# Fitting a helical minibinder to an MmcQ/YjbR protein

A tryptophan on a loop offers a binder a broad aromatic face to pack against. One such residue marked the site studied here, on a DNA-binding protein of the MmcQ/YjbR family from Fimbriimonas ginsengisoli.

Target sequence: MDSVNSHFPTIQAHCLSKPNAYEDYPWGDTVWKVKPKDKIFCFGGVDSDKITVKATQDEQAALTQLPGIVPAPYLARHGWISVDLAEPQNAEMALELIDRSYELVVSPPKKSKVHPQPS

Starting binder, 65 residues: QYEEIIRIVIREAKNYSEELAEKIRKIFEEESDPEDVLIRLIILFKKNPEAEHILKLFLYLLAQQ

Folding the sequences together gives this model.
Amino acid sequence: MDSVNSHFPTIQAHCLSKPNAYEDYPWGDTVWKVKPKDKIFCFGGVDSDKITVKATQDEQAALTQLPGIVPAPYLARHGWISVDLAEPQNAEMALELIDRSYELVVSPPKKSKVHPQPS
Amino acid sequence: QYEEIIRIVIREAKNYSEELAEKIRKIFEEESDPEDVLIRLIILFKKNPEAEHILKLFLYLLAQQ
Repeated sequence: MDSVNSHFPTIQAHCLSKPNAYEDYPWGDTVWKVKPKDKIFCFGGVDSDKITVKATQDEQAALTQLPGIVPAPYLARHGWISVDLAEPQNAEMALELIDRSYELVVSPPKKSKVHPQPS
Repeated sequence: QYEEIIRIVIREAKNYSEELAEKIRKIFEEESDPEDVLIRLIILFKKNPEAEHILKLFLYLLAQQ
């Protein structure tokens, strides 16, 4: 049974291992959020072998050149990527990508500015 | 203007289903970060692909601001 090899349990366990992480089930799909600001750092994986996570825009540009990784629809300007876990290399890399998304959400980088306050 | 966009989107969702409209209203009430609002709307409309034009309407109206 190919469906019993779903990556969801591994993704779920990894997301929930992050400090202050919890899950919510909006309409049967899963989001993983982190307190205290209740921000989403990962979602998907229930209806498909795809998860969506946040990256920096530079990381997004690099990662989306890999098979099975695309800019997340409607979220691309915010650095989100869709990761197809049906690609075997992506299933393992996904854990690292979740970690990075978690870090970005918990400790967002300072906004990049082309010219900070002029002297 | 954002609240007017929300009202328009909820009205269009009511034309499709009261249940969808209530889910959209709940998202706007529960999420304070616009990025999380958008994420939850995307999730909702993946489950309701026949109503995806409502998500596109929301994005179109946001772009008009």

That tryptophan was the target's W27. The site also included its loop residues Y74 and L75 and strands bearing I40, F43, W80 and several lysines. The binder met this surface with helices 2, 3 and 4, and each trial mutated the running best, initially the starting design. All structures and outcomes were computed, from models assessed at the interface, and none was measured.

## 1. I39->R and L55->P

The binder's I39, in helix 3, packed against target I40, F43, L75 and W80, while L55 in helix 4 touched target Y74. Predicted affinity decreased sharply, and no reliable pose emerged. Burying a charge among nonpolar groups and putting proline in a helix are both costly, so either could have been responsible.

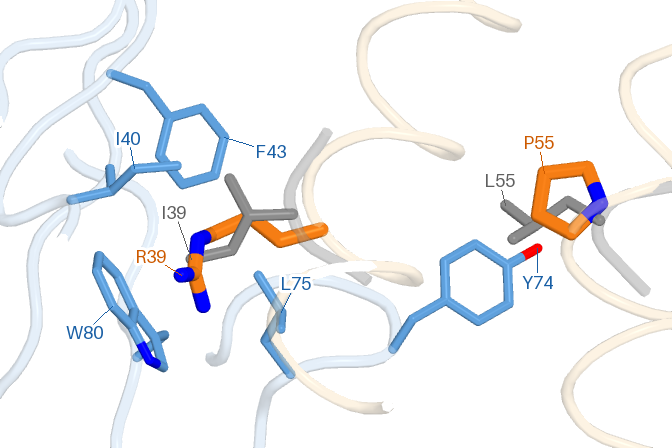
I39->R and L55->P on the earlier pose, with old side chains gray, new ones orange, and target I40, F43, Y74, L75 and W80 blue. Throughout, dashed lines are the polar contacts of just the one model drawn; the discussion ignores those that don't recur across predictions.

## 2. K23->Q and L44->F

Binder residues K23 in helix 2 and L44 in helix 3 both rested against target W27. Predicted affinity was essentially unchanged. Glutamine and phenylalanine kept those contacts, suggesting some latitude around the tryptophan.

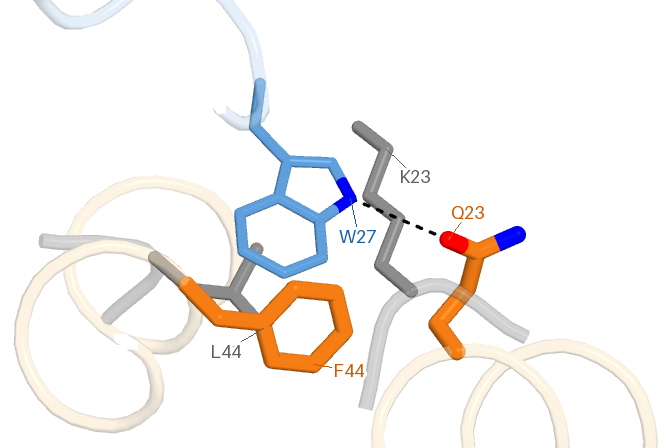
K23->Q and L44->F beside target W27.

## 3. E35->R and L59->Y

The binder's E35, in helix 3, formed a salt bridge with target K54, hydrogen-bonded to W80 and packed against H78 and W80. Its L59, in helix 4, touched target Y74. A large decrease in predicted affinity followed, with no dependable pose. Arginine would have set a positive charge against the lysine, though the tyrosine's bulk may also have mattered.

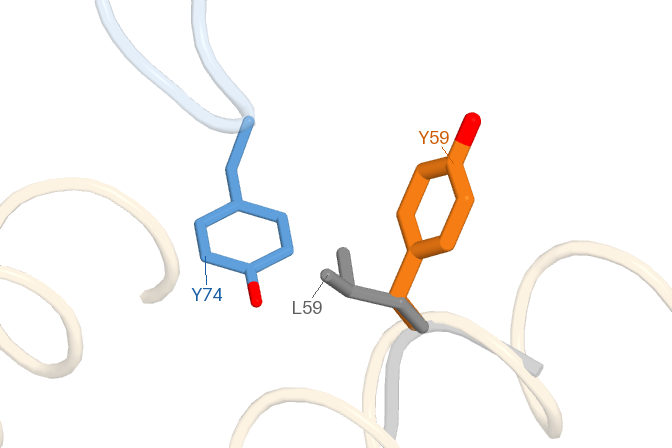
L59->Y near target Y74, placed on the earlier pose.

## 4. I27->H and E31->Y

The binder's I27, in helix 2, packed on target W27, and its loop residue E31 paired with target K33. Predicted affinity decreased. Histidine still met the tryptophan, but tyrosine only grazed target D24 and K33. Binder I43 shifted from target F43 toward W27, and binder K46 and K47 paired with target D29. These gains apparently did not offset the lost salt bridge or the more polar side chain at position 27.

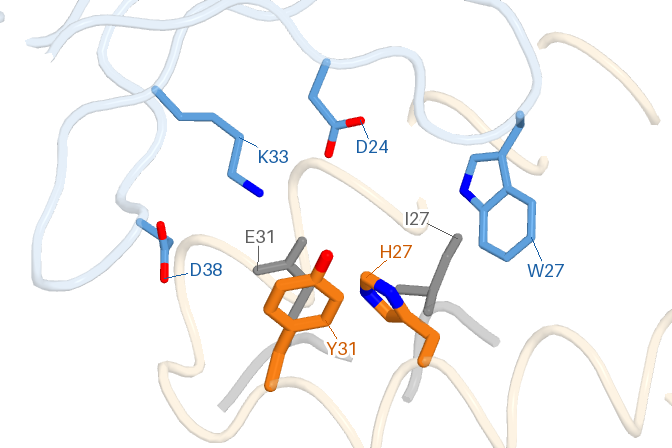
E31->Y and I27->H with target D24, W27, K33 and D38.

## 5. I43->R and L55->Y

In helix 3, the binder's I43 lay against target P26, D29 and F43, while L55 touched target Y74. The pair decreased predicted affinity steeply and left the pose uncertain. Arginine probably suited this largely nonpolar patch poorly, but its effect could not be separated from the tyrosine's.

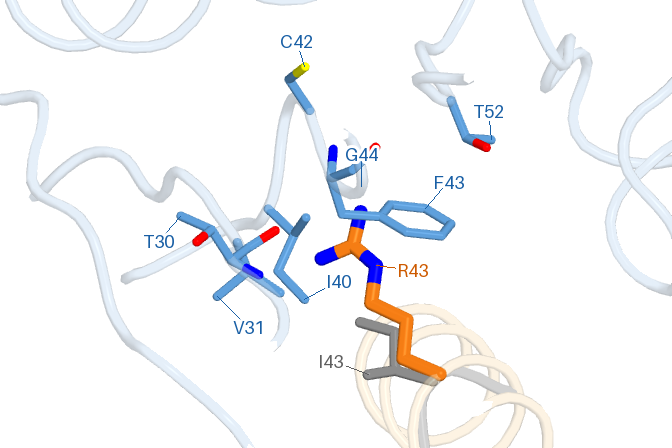
I43->R on the earlier pose, near target V31, I40 and F43.

## 6. E35->A and L44->F

These mutations removed the binder's carboxylate beside target K54 and W80 and enlarged a side chain touching target W27. Predicted affinity decreased greatly, and the binder could not be placed with confidence. Because L44->F had been tolerated in trial 2, losing the glutamate's bonds and packing was the likelier cause.

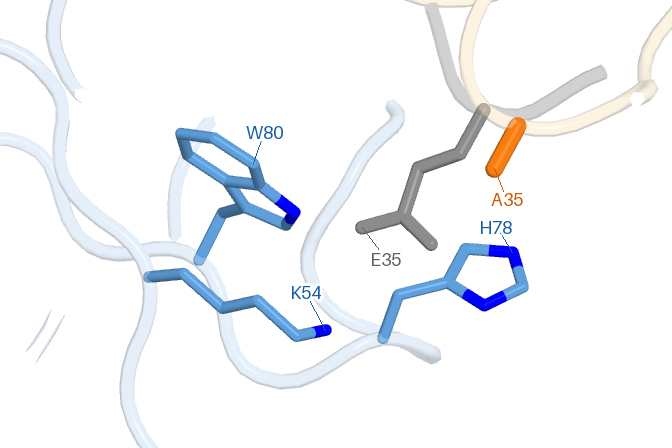
E35->A with target K54, H78 and W80.

## 7. E35->R and L59->F

The binder's charge facing target K54 was reversed, and its leucine beside target Y74 became aromatic. There was a large decrease in predicted affinity, without a credible pose. The parallel with trial 3 implicated arginine, although both trials also put a ring at position 59.

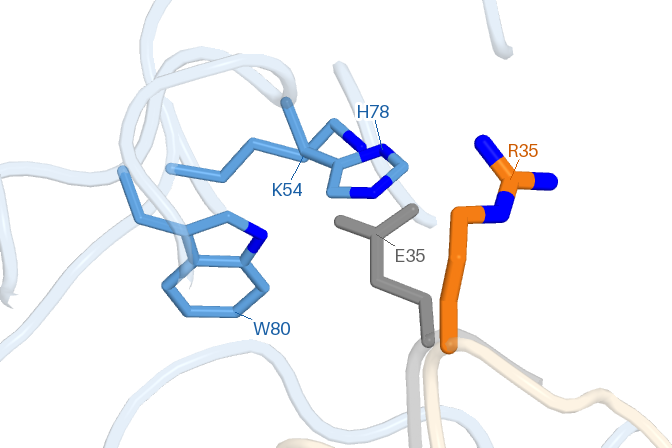
E35->R on the earlier pose, with target K54, H78 and W80.

## 8. E35->N and E52->D

Binder E35 bridged to target K54, and E52 in helix 4 hydrogen-bonded to target Y74. With both shortened, predicted affinity decreased markedly and no pose was convincing. Asparagine lacked glutamate's charge and reach, and aspartate may have fallen short of the tyrosine.

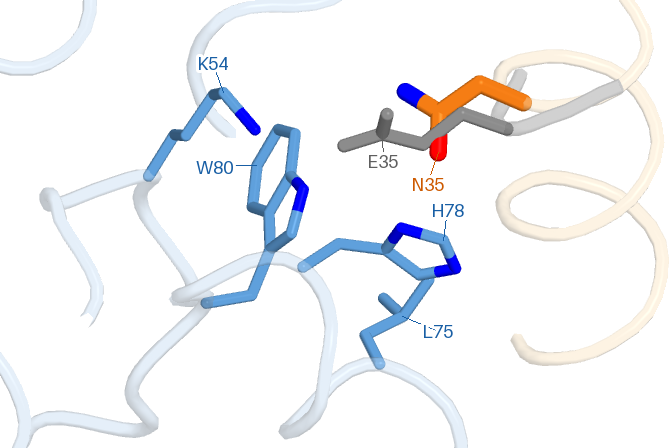
E35->N with target K54, L75, H78 and W80.

## 9. E35->R and I42->Y

The binder's glutamate beside target K54 was replaced together with I42, which packed from helix 3 against target Y74 and L75. Predicted affinity decreased heavily, with no trustworthy pose. Arginine at 35 had now fared badly with three different partners, so little could be concluded about the tyrosine.

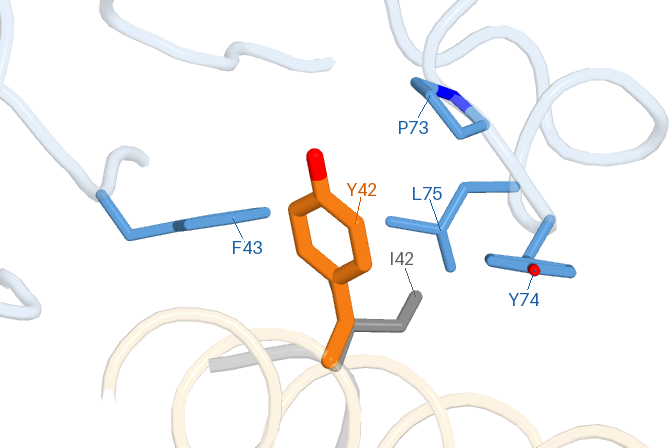
I42->Y on the earlier pose, with target F43, P73, Y74 and L75.

## 10. K23->A and D36->K

The binder's K23 touched target W27, and D36 in helix 3 lay against target K39 and I40. The result was a steep decrease in predicted affinity and an unresolved pose. A lysine so near the target's K39 may have been repelled, though alanine also offered the tryptophan less surface.

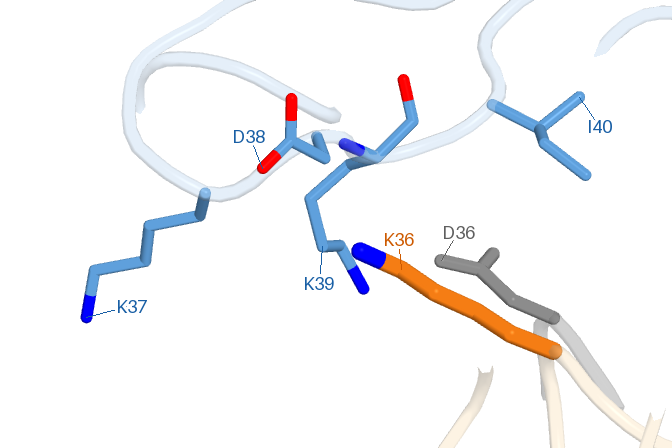
D36->K on the earlier pose, beside target K37, D38, K39 and I40.

## 11. D36->N and I42->V

Binder D36, against target K39 and I40, lost its charge, while I42, against target Y74 and L75, lost a methyl group. Predicted affinity increased greatly, and this design became the running best. N36 kept its packing and added hydrogen bonds to the backbone of target D38 and I40. V42 retained its contacts, and binder E52 now also packed on target Y74. An amide can both donate and accept hydrogen bonds, which plausibly suited the exposed backbone, but neither mutation was tested alone.

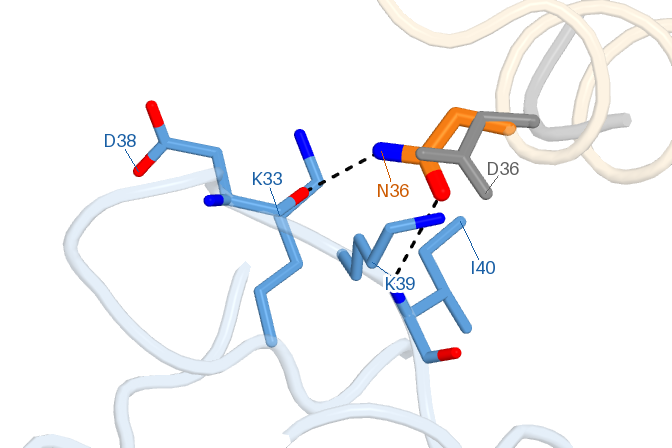
D36->N with target K33, D38, K39 and I40.

## 12. R40->M and L59->V

The binder's R40, in helix 3, held a positive charge near target K33, and L59 touched target Y74. Predicted affinity increased, so both mutations were carried forward. M40 packed against target P26, W27 and I40, binder I43 gained contact with W27, and V59 stayed on Y74. Trading repulsion for nonpolar packing was the likely benefit, though valine may have contributed.

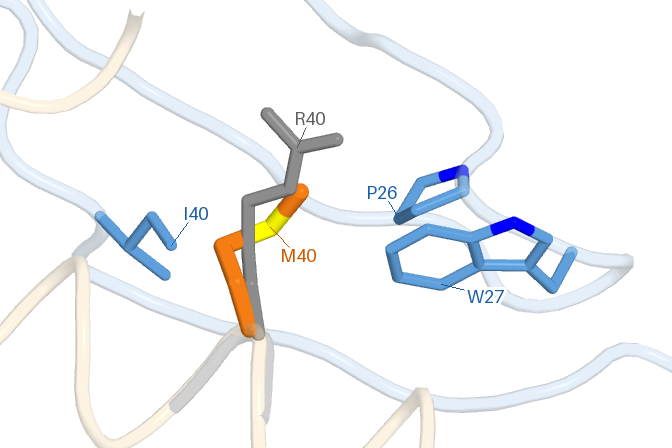
R40->M with target P26, W27 and I40.

## 13. I54->A and K56->L

In the binder's helix 4, I54 had no lasting target contact and K56 lay against target Y74. Predicted affinity held about level, and the running best stood. Leucine kept the contact, suggesting that it needed no charge. Binder F45 reached target Y74, while binder K23 left target W27 and M40 left both W27 and I40.

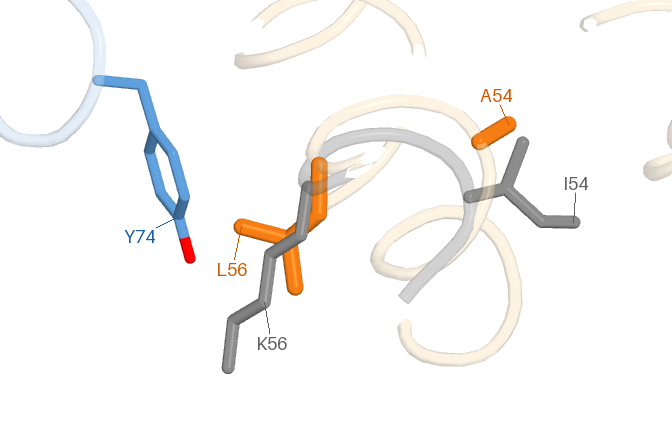
K56->L and I54->A with target Y74.

## 14. I27->Y and I43->M

Binder I27 touched target W27, and I43 lay against target P26, W27, D29 and F43. Predicted affinity decreased substantially. Y27 packed on target P26 and W27 and hydrogen-bonded to the backbone of Y25, while binder M40 gained a backbone hydrogen bond to W27. M43 exchanged target W27 for V31, and binder V59 lost target Y74. The larger or longer side chains may have displaced the binder, but the contacts did not explain so large a loss.

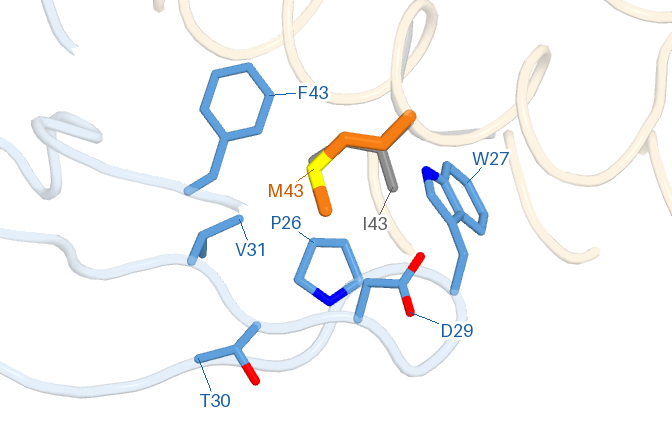
I43->M with target P26, W27, D29, V31 and F43.

## 15. E35->L and V59->R

Binder E35 still bonded to target K54 and W80, and V59 touched target Y74. The mutations decreased predicted affinity, though a pose survived. L35 packed on target H78 and W80 without the polar bonds. R59 kept Y74 but approached the like charge of target R77, and binder V42 lost target L75. Leucine's packing, or the improved background, may explain why this loss was milder than with earlier replacements of E35.

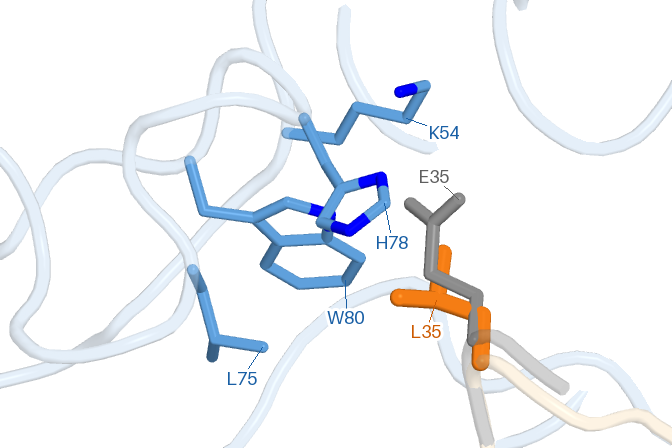
E35->L with target K54, L75, H78 and W80.

## 16. F45->A and E50->A

Neither the binder's F45 in helix 3 nor its E50 in helix 4 made sustained contact with the target. Predicted affinity increased, giving a new running best. The alanines made no steady contact either, and binder K23 and M40 lost target W27 and I40, respectively. The contacts did not account for the gain, which might have reflected alanine's preference for helices.

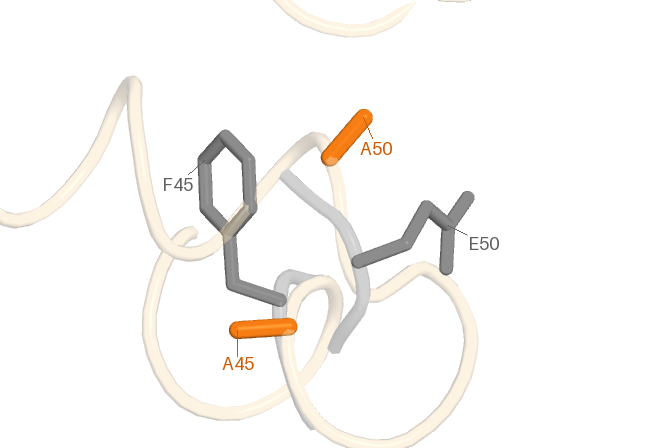
F45->A and E50->A, with no target residue close enough to draw.

## 17. N48->E and K56->L

The binder's loop residue N48 had no persistent target contact, whereas K56 touched target Y74. Little changed in predicted affinity, and neither mutation was kept. E48 found no partner and L56 stayed on the tyrosine, again suggesting that either lysine or leucine could supply this packing.

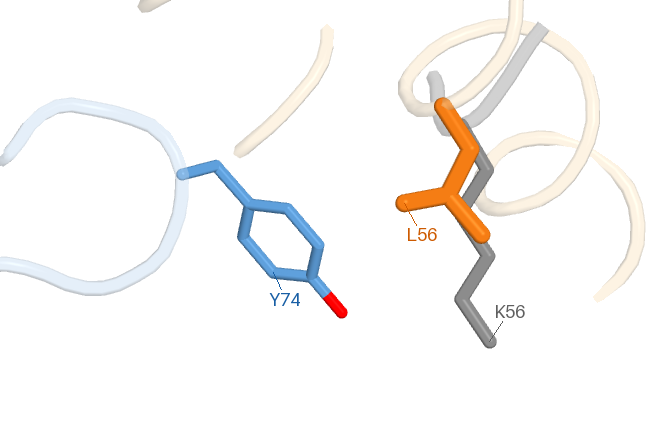
K56->L beside target Y74.

## 18. N36->Y and K47->Q

Binder N36 hydrogen-bonded to the backbone of target D38 and I40, and K47 in helix 3 packed on target W27. A decrease in predicted affinity resulted. Q47 kept its contact, while Y36 packed on target K39, I40 and W80 without the backbone bonds. Binder E31 switched from target K33 to K39, and binder L38 and I39 lost target L75 and I40, respectively. The ring probably disturbed a fit that the small amide had allowed.

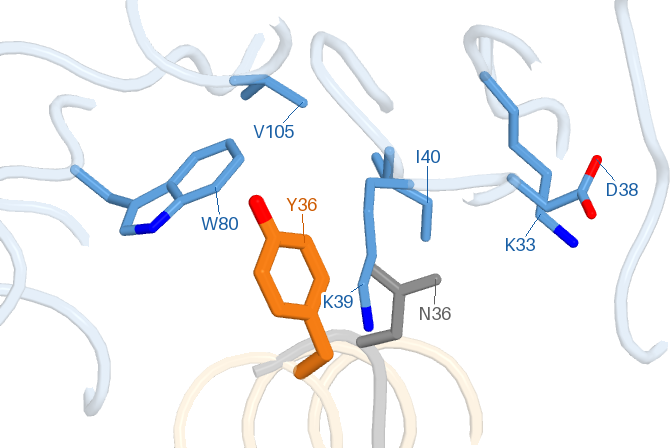
N36->Y with target K33, D38, K39, I40 and W80.

## 19. F58->Y and V59->I

In the binder's helix 4, F58 had no stable target contact and V59 touched target Y74. Predicted affinity stayed much the same. Y58 gained no partner and I59 preserved the packing, as might be expected of conservative mutations.

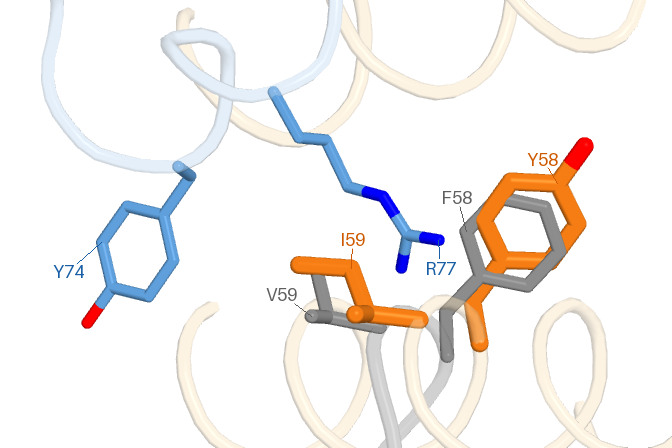
V59->I and F58->Y with target Y74 and R77.

## The final design and the target's preferences

The best design came from trial 16 and carried D36->N, R40->M, I42->V, F45->A, E50->A and L59->V. Its modelled interface was confident, and its predicted affinity had increased greatly over the start.

Final binder: QYEEIIRIVIREAKNYSEELAEKIRKIFEEESDPENVLIMLVILAKKNPAAEHILKLFVYLLAQQ

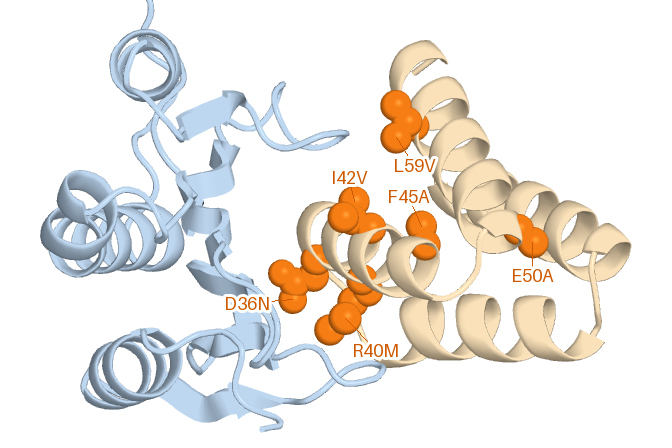
The final complex, with the target pale blue, the binder pale orange and the mutated side chains as orange spheres.

The predictions favored an interface centered on binder helix 3, with glutamate at 35 bonding to target K54 and W80 and asparagine at 36 bonding to the backbone of target D38 and I40. Aliphatic side chains did most of the packing: binder L38, I39 and V42 around target L75, I39 and I43 on target F43, and M40 on target P26. Binder I27 and L44 rested on target W27, while L55 and a modest aliphatic residue at 59 met target Y74. Binder E31, K46 and E52 added polar links to target K33, D29 and Y74, respectively.

Binder positions 44 and 56 tolerated other nonpolar side chains, and alanines at 45 and 50 were favored together. Since mutations came in pairs, individual effects remained inferences. The predictions argued against replacing binder E35, putting positive charge at 36 or 40 near the target's lysines, burying arginine at 39 or 43, placing proline at 55, and adding rings at 27 or 36.